Swapping side chains in a minibinder against a bacterial methyltransferase domain

The target is a methyltransferase domain-containing protein from a Planctomycetaceae bacterium.

Target sequence: MPPQIPELLPDIPGGWTEQEFAVGADTYNLIVPADPDAFLDDATVAQRNAENDYMPYWAFMWPSAPMAAATLRFAPWKAGSRVLEVGCGLGLVGLAGLKRGDQVVFSDYDELPLNLVRETAIRNGLGEPETLLLDWRIPQDLTFDAIVGCEVTYDAALHSILLEMLKSTLSPNGVCWLSDPGRMQAPNFLKAARDFGFRVTILDQNGSPLAEPTVQQFQIFELRHPQQSA

Starting binder: MTKYEKHLDRVLELAEEFKELFAEALEEFRRIALEGARRGGPDIEKAVSHLRKVVVRVMMNSPKYGDEFAEKSKEIMRELNKVEKELRQ

Backbone model:
């Protein structure tokens, strides 16, 4: 029996379309904005930008997303785990989690990407996933054993806000994977993460540890709480 | 100077620090903005729209530029919004 389709995707500038993305040997069909650039000219977006530097980056496929999705086959959490995706955007990474068998909770600052990922998951036969409207500044009384984020560290102004949210949201034995394309600010983020008390390992696309952050190459920041003393 | 011309000038000033990154886009923006100031709002709106797209694509696709560009891109976007607001008044 086909899954029930949610009643509405809201109208957006430029409309919706479907697009295929390669993830390793697999292909994922996503619903995406047909013209994400149209958001950049939208008056409502401009007003939000004037108020708080809002940008509709959720509407775009980030270059690291296909590789980040592919690396979930190496994830250090068991398939079937409850996983929070922060900044889910178009949902490619979380969809790979669903296909892996995880119980993915998709979260984003914007409501539109949450409506989008529910519809995308249903259309891929993955059921209707749990979603969470999440402003990292607003404390949540929730914890997760696994947290993933793809290209959520590009803005240094948000680093401490993200890390504070992760500190309260990651369970004591949990693991967080943050994918990064080798941005120049990576060393600053890693220092901030360690200053917040996280143990940080840097992994390449094959899950192998790196001694230093990459430059212009895919990497994963693996964050964990400190080991308790024996 | 018209209301939006000072914001156009501010965009050019902010982007000049990264002119190697923006070289072609800044040249095109400057040309279109000068023609738009003579012919009116539609050409300026096209220039604003184009530079927004370039800023977003650079932010997403050029990881070698770090925190200074991220902060400047926010300022550029705010100035572009001011240009557009003034055009519609």
């Amino acid at each position: 029996m086909p899954p029930q389709i949610p009643e509405l995707l809201p109208d957006i500038p430029g409309g919706w379309t479907e697009q295929e993305f390669a993830v390793g040997a697999d292909t994922y069909n996503l619903i995406v904005p047909a013209d994400p650039d149209a958001f950049l000219d939208d008056a409502t977006v401009a007003q939000r930008n004037a108020e708080n530097d809002y940008m509709p980056y959720w509407a775009f496929m980030w270059p690291s997303a296909p590789m980040a999705a592919a690396t979930l086959r190496f994830a250090p959490w068991k398939a079937g785990s409850r996983v929070l995706e922060v900044g889910c955007g178009l949902g490619l990474v979380g969809l790979a989690g669903l296909k892996r068998g995880d119980q993915v909770v998709f979260s984003d600052y914007d409501e539109l990407p949450l409506n989008l990922v529910r519809e995308t998951a249903i259309r891929n036969g993955l059921g209707e996933p749990e979603t969470l409207l999440l402003d990292w500044r607003i404390p949540q009384d929730l914890t997760f054993d696994a947290i993933v984020g793809c290209e959520v560290t590009y803005d240094a102004a948000l680093h401490s806000i993200l890390l504070e949210m992760l500190k309260s949201t990651l369970s004591p034995n949990g693991v967080c994977w943050l994918s990064d394309p080798g941005r120049m600010q990576a060393p600053n983020f890693l220092k901030a993460a360690r200053d917040f008390g996280f143990r940080v390992t840097i992994l390449d696309q094959n899950g192998s540890p790196l001694a230093e952050p990459t430059v212009q190459q895919f990497q994963i920041f693996e964050l964990r709480h400190p080991q308790q003393s024996a | 100077m018209t209301k939006y011309e000072k914001h156009l000038d501010r965009v050019l000033e902010l982007a000049e620090e990264f002119k190697e990154l923006f070289a072609e886009a800044l040249e095109e923006f400057r040309r279109i903005a000068l023609e738009g100031a003579r012919r009116g709002g539609p050409d300026i709106e096209k220039a604003v729209s184009h530079l927004r797209k370039v800023v977003v694509r650079v932010m997403m696709n050029s990881p070698k530029y770090g925190d200074e560009f991220a902060e400047k891109s926010k300022e550029i976007m705010r100035e572009l919004n001011k240009v557009e607001k003034e055009l519609r008044q």

All structures and binding outcomes here are predictions, with no laboratory measurement behind them.

The complex formed with a binder bearing K74->M/N81->S is likely far looser than with the starting design. Both positions lie in the binder's fourth helix, where K74 touches target D53 and forms a salt bridge with target D155, while N81 rests on target A46 and hydrogen-bonds to target N49. The variant cannot be placed reliably, and neither swap can be blamed individually.

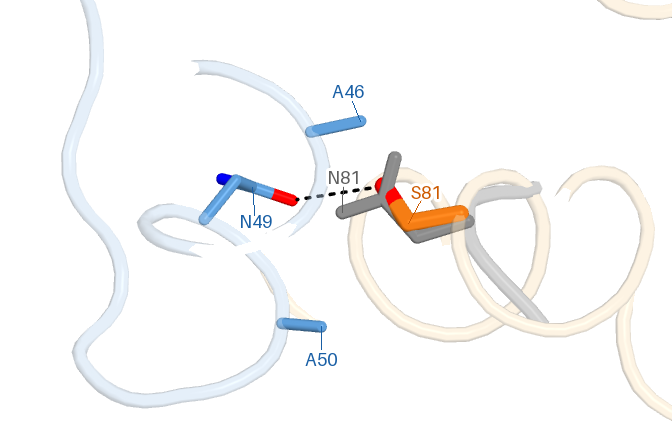
N81->S beside target A46, N49 and A50, with the old side chain gray, the new one orange and target residues blue. Only one of the repeated predictions is pictured each time, with dashes for its possible hydrogen bonds; the text counts only contacts that most of the models share.

R52->S, placed in the starting design, shifts predicted binding unfavorably. From the binder's third helix, arginine lies against target L40, hydrogen-bonds to its backbone and pairs with target D41. Short, neutral serine only grazes L40, and the missing polar contacts may explain the loss.

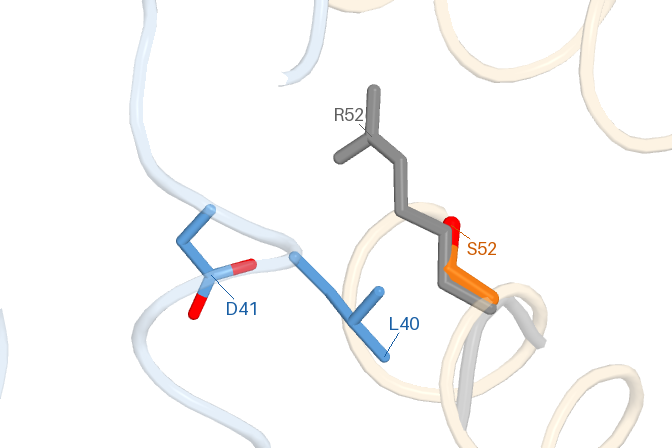
R52->S beside target L40 and D41.

For K74->E, the computed verdict is strongly detrimental, and no dependable binding geometry emerges. The swap puts a negative charge where lysine sat between target D53 and D155, probably turning attraction into repulsion.

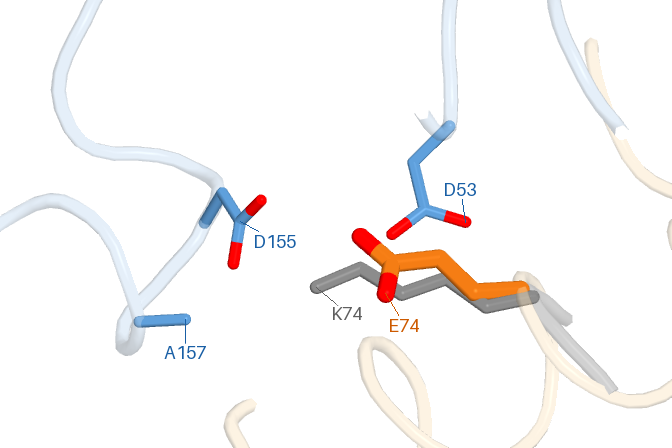
K74->E beside target D53, D155 and A157.

As a result of N61->L/R78->G, predicted affinity is lost. Leucine, in the third helix, packs against target P63, which asparagine scarcely reached. Glycine, however, gives up the salt bridge from R78 to target D53 and may destabilize the fourth helix. The link between binder R52 and target D41 also disappears.

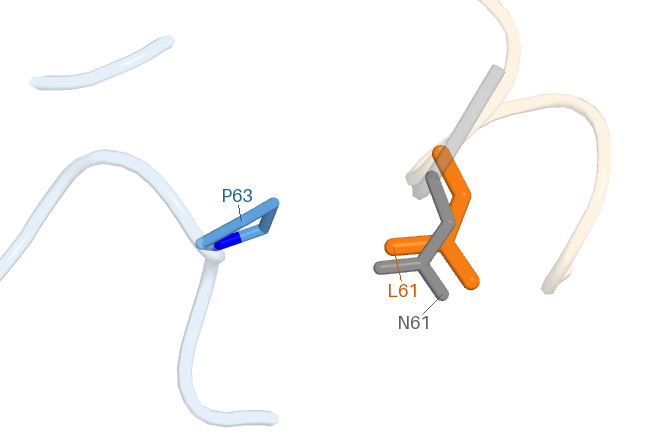
N61->L beside target P63.

With R52->A/K74->A, the complex is likely much looser than with the starting design. Alanine can replace neither the salt bridge to target D41 nor that to target D155, which may be why the binder finds no convincing placement.

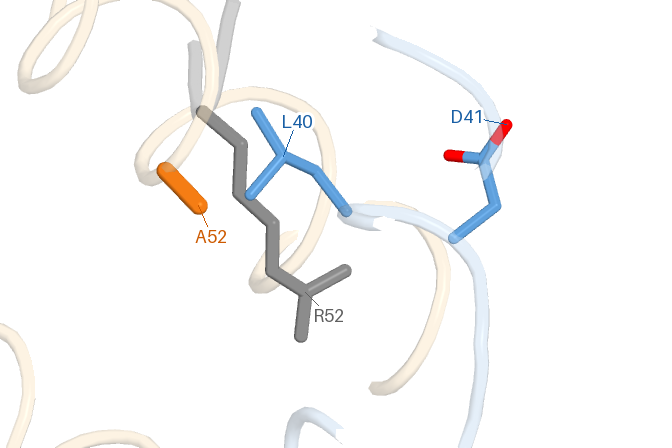
R52->A beside target L40 and D41.

R57->Y/D67->K moves modelled binding in an unfavorable direction. Binder R57, in the third helix, pairs with target D37 and leans on target F60, while binder D67, in the following loop, touches target A156. Tyrosine removes one charge and lysine reverses the other, but the new geometry is too uncertain to show which matters.

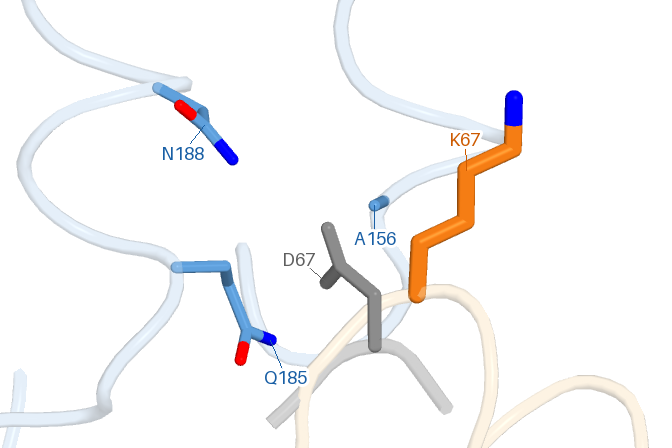
D67->K beside target A156, Q185 and N188.

The R52->Y/Y65->D variant is predicted to be detrimental. Tyrosine at 52 still covers target L40 but lacks arginine's hydrogen bond and salt bridge, although binder K53 now pairs with target D41. In the loop, aspartate loses the light contact of Y65 with target M184 and Q185, and nearby binder P63 loses its backbone hydrogen bond to M184.

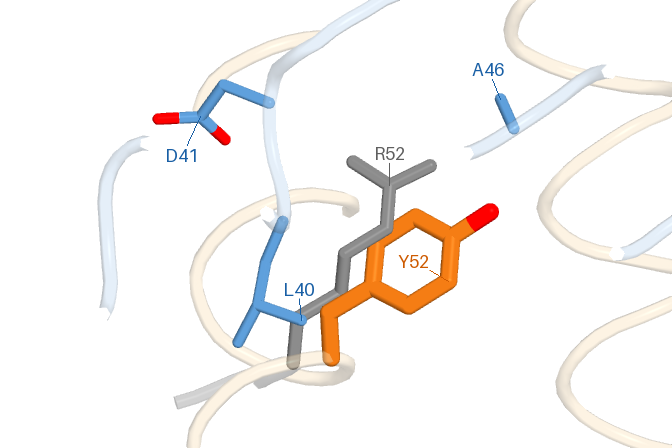
R52->Y beside target L40, D41 and A46.

With K74->Y/N81->M, affinity is expected to fall. Tyrosine packs against target N49, D53 and M55 and hydrogen-bonds to target Y57, but the salt bridge to target D155 is gone. Methionine at 81 makes no lasting contact. The extra packing apparently fails to make up for the interactions removed.

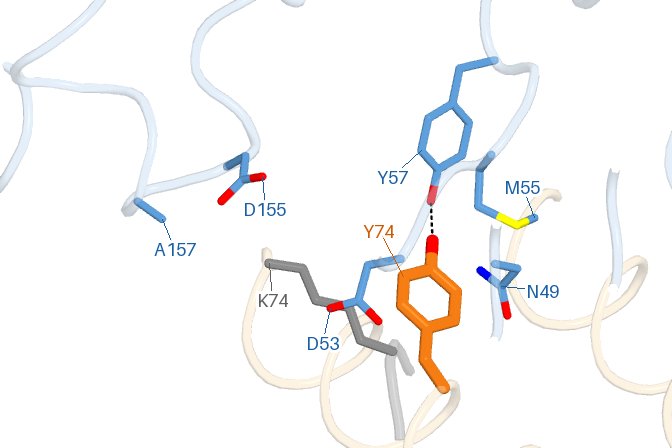
K74->Y beside target N49, D53, M55, Y57, D155 and A157.

The complex bearing V56->A is likely about as tight as the starting one. Valine, in the third helix, meets a hydrophobic patch of target L40, Y57 and F60, whereas alanine reaches only L40. Binder K53 gains contacts with target L40 and D41, perhaps compensating. The swap is not kept.

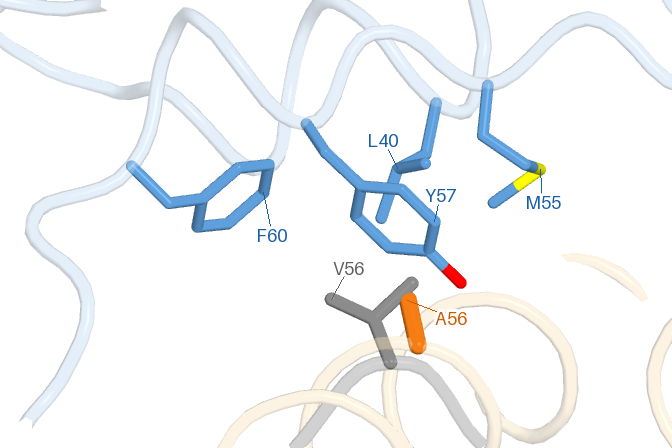
V56->A beside target L40, M55, Y57 and F60.

V56->P/K64->Y shifts predicted binding unfavorably. Proline touches target M55 and Y57 but leaves L40 and F60, and binder R52 loses its polar contacts. In the loop, tyrosine keeps lysine's packing on target Q216 and adds a hydrogen bond. Since alanine is tolerated at 56, proline may be distorting the helix, although the pair does not isolate that effect.

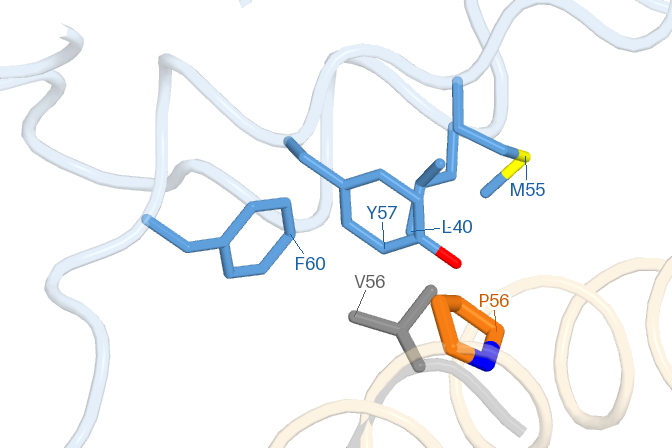
V56->P beside target L40, M55, Y57 and F60.

For M60->I, the computed verdict is beneficial. Near the end of the third helix, methionine packs against target F60 and W62, and its backbone hydrogen-bonds to target R183. Isoleucine retains all this and also reaches target Y57, suggesting that a branched, less flexible side chain fits this aromatic patch better. The salt bridge to target D41 passes from binder R52 to K53. This variant becomes the best design so far.

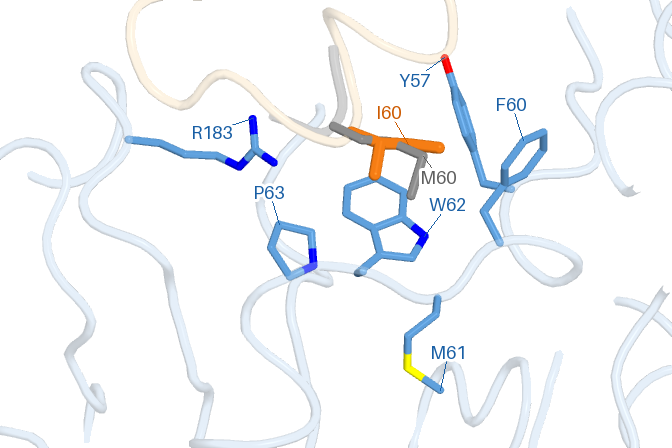
M60->I beside target Y57, F60, M61, W62, P63 and R183.

As a result of N61->Y/A70->P, added to the I60 design, predicted affinity is gained. Tyrosine packs on target P63, which asparagine only brushed. Alanine at 70 hardly meets target Y154, whereas proline rests on target D155 and may steady the start of the fourth helix. Between them, binder S62 gains a backbone hydrogen bond to target R183 and binder Y65 settles on target Q185, though binder R57 leaves target F60. The swaps share the credit, and both are carried forward.

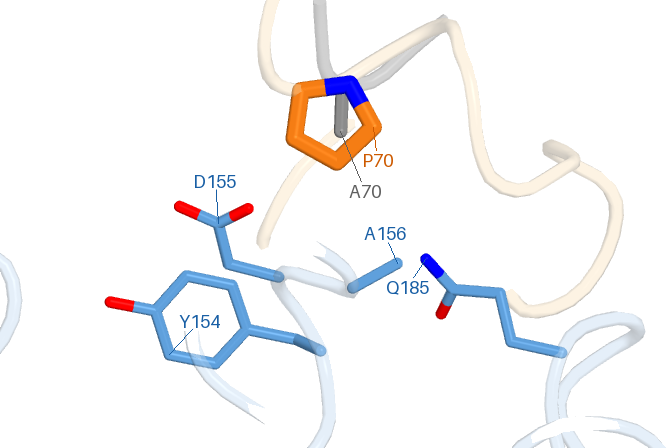
A70->P beside target Y154, D155, A156 and Q185.

A binder bearing Y65->E/G66->W likely forms a looser complex than the best design so far. Glutamate loses the tyrosine's hydrogen bond to target R183 and its packing on target Q185. Tryptophan, despite its bulk, skims target M184 and Q185 just as glycine did. Backbone hydrogen bonds from binder S62 and P63 also vanish, suggesting a disturbed loop.

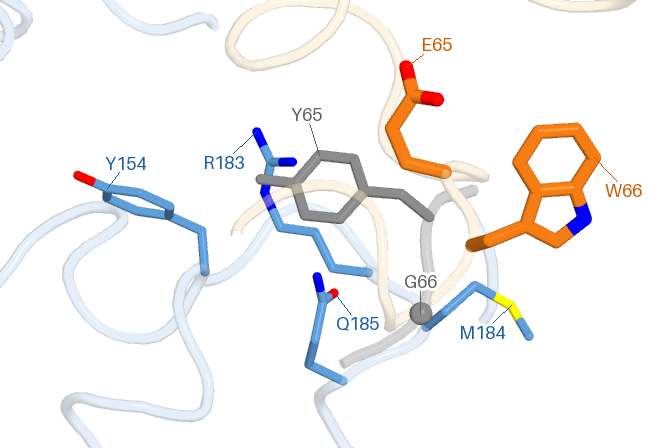
Y65->E/G66->W beside target Y154, R183, M184 and Q185.

R52->G/N81->I, placed in the best design so far, leaves predicted binding about where it was. In this background R52 only grazes target L40, so glycine may have little to lose, unlike serine in the starting design. Isoleucine exchanges the hydrogen bond to target N49 for packing on target A46. Neither swap is kept.

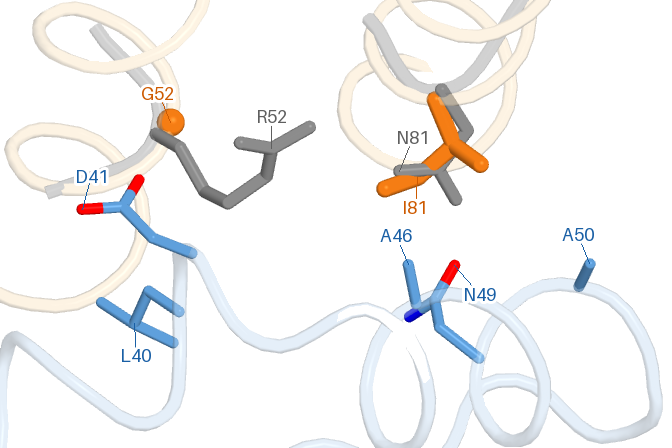
R52->G/N81->I beside target L40, D41, A46, N49 and A50.

The modelled effect of R78->I is detrimental. Isoleucine makes no steady contact with the target, and the salt bridge to target D53 is lost. Together with the earlier glycine variant, this suggests that the position benefits from a long, positive side chain.

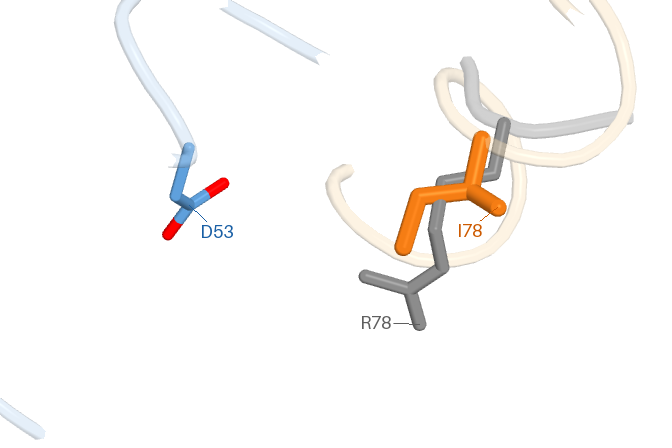
R78->I beside target D53.

With A23->G/M77->F, affinity is expected to rise over the best design so far. Position 23 lies in a loop and makes no steady target contact with either residue. In the fourth helix, phenylalanine packs on target M55 as methionine did, and binder V56 now joins it there. An aromatic ring may suit that sulfur-containing side chain, but the pair does not separate the two swaps. Both are kept.

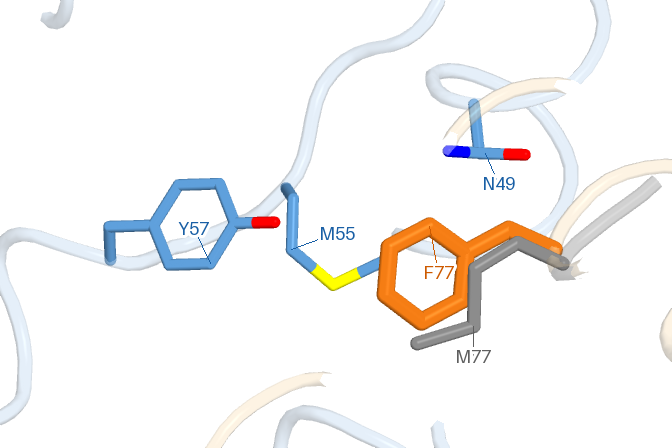
M77->F beside target N49, M55 and Y57.

The best design overall carries A23->G/M60->I/N61->Y/A70->P/M77->F. It is predicted to bind far better than the start, with a confidently modelled interface.

Final binder: MTKYEKHLDRVLELAEEFKELFGEALEEFRRIALEGARRGGPDIEKAVSHLRKVVVRVMIYSPKYGDEFPEKSKEIFRELNKVEKELRQ

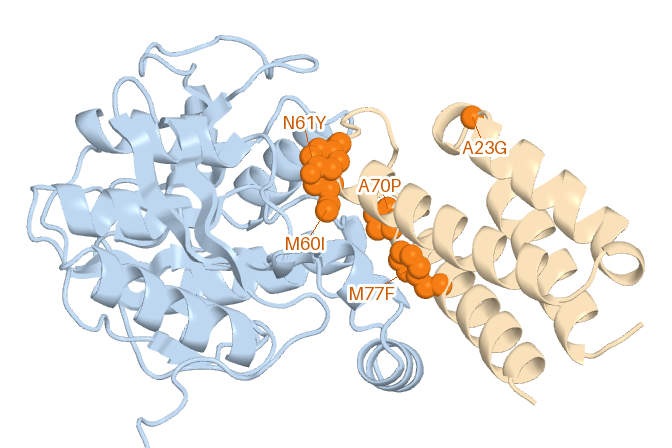
The final complex, with the target pale blue, the binder pale orange and side chains that differ from the start as orange spheres.

The predictions favor a binder that combines hydrophobic packing with positive charges facing the target's aspartates. Lysine at binder 74, beside target D53 and D155, and arginine at 78, paired with D53, have the clearest support. Target D41 is served by binder R52 or K53, and by both in the final model, while binder R57 pairs with target D37.

For packing, the predictions favor isoleucine at binder 60 against target Y57, F60 and W62, with valine or alanine at 56. Binder Y61 on target P63, P70 on target D155 and F77 on target M55 are also favored, though each has support only as part of a pair. The connecting loop appears best left with Y65 in place and its backbone bonded to target R183 and M184.

The changes to avoid are a negative charge at binder 74 and loss of the positive charge at 78, and probably also neutral residues at 74, proline at 56 and acidic residues at 65.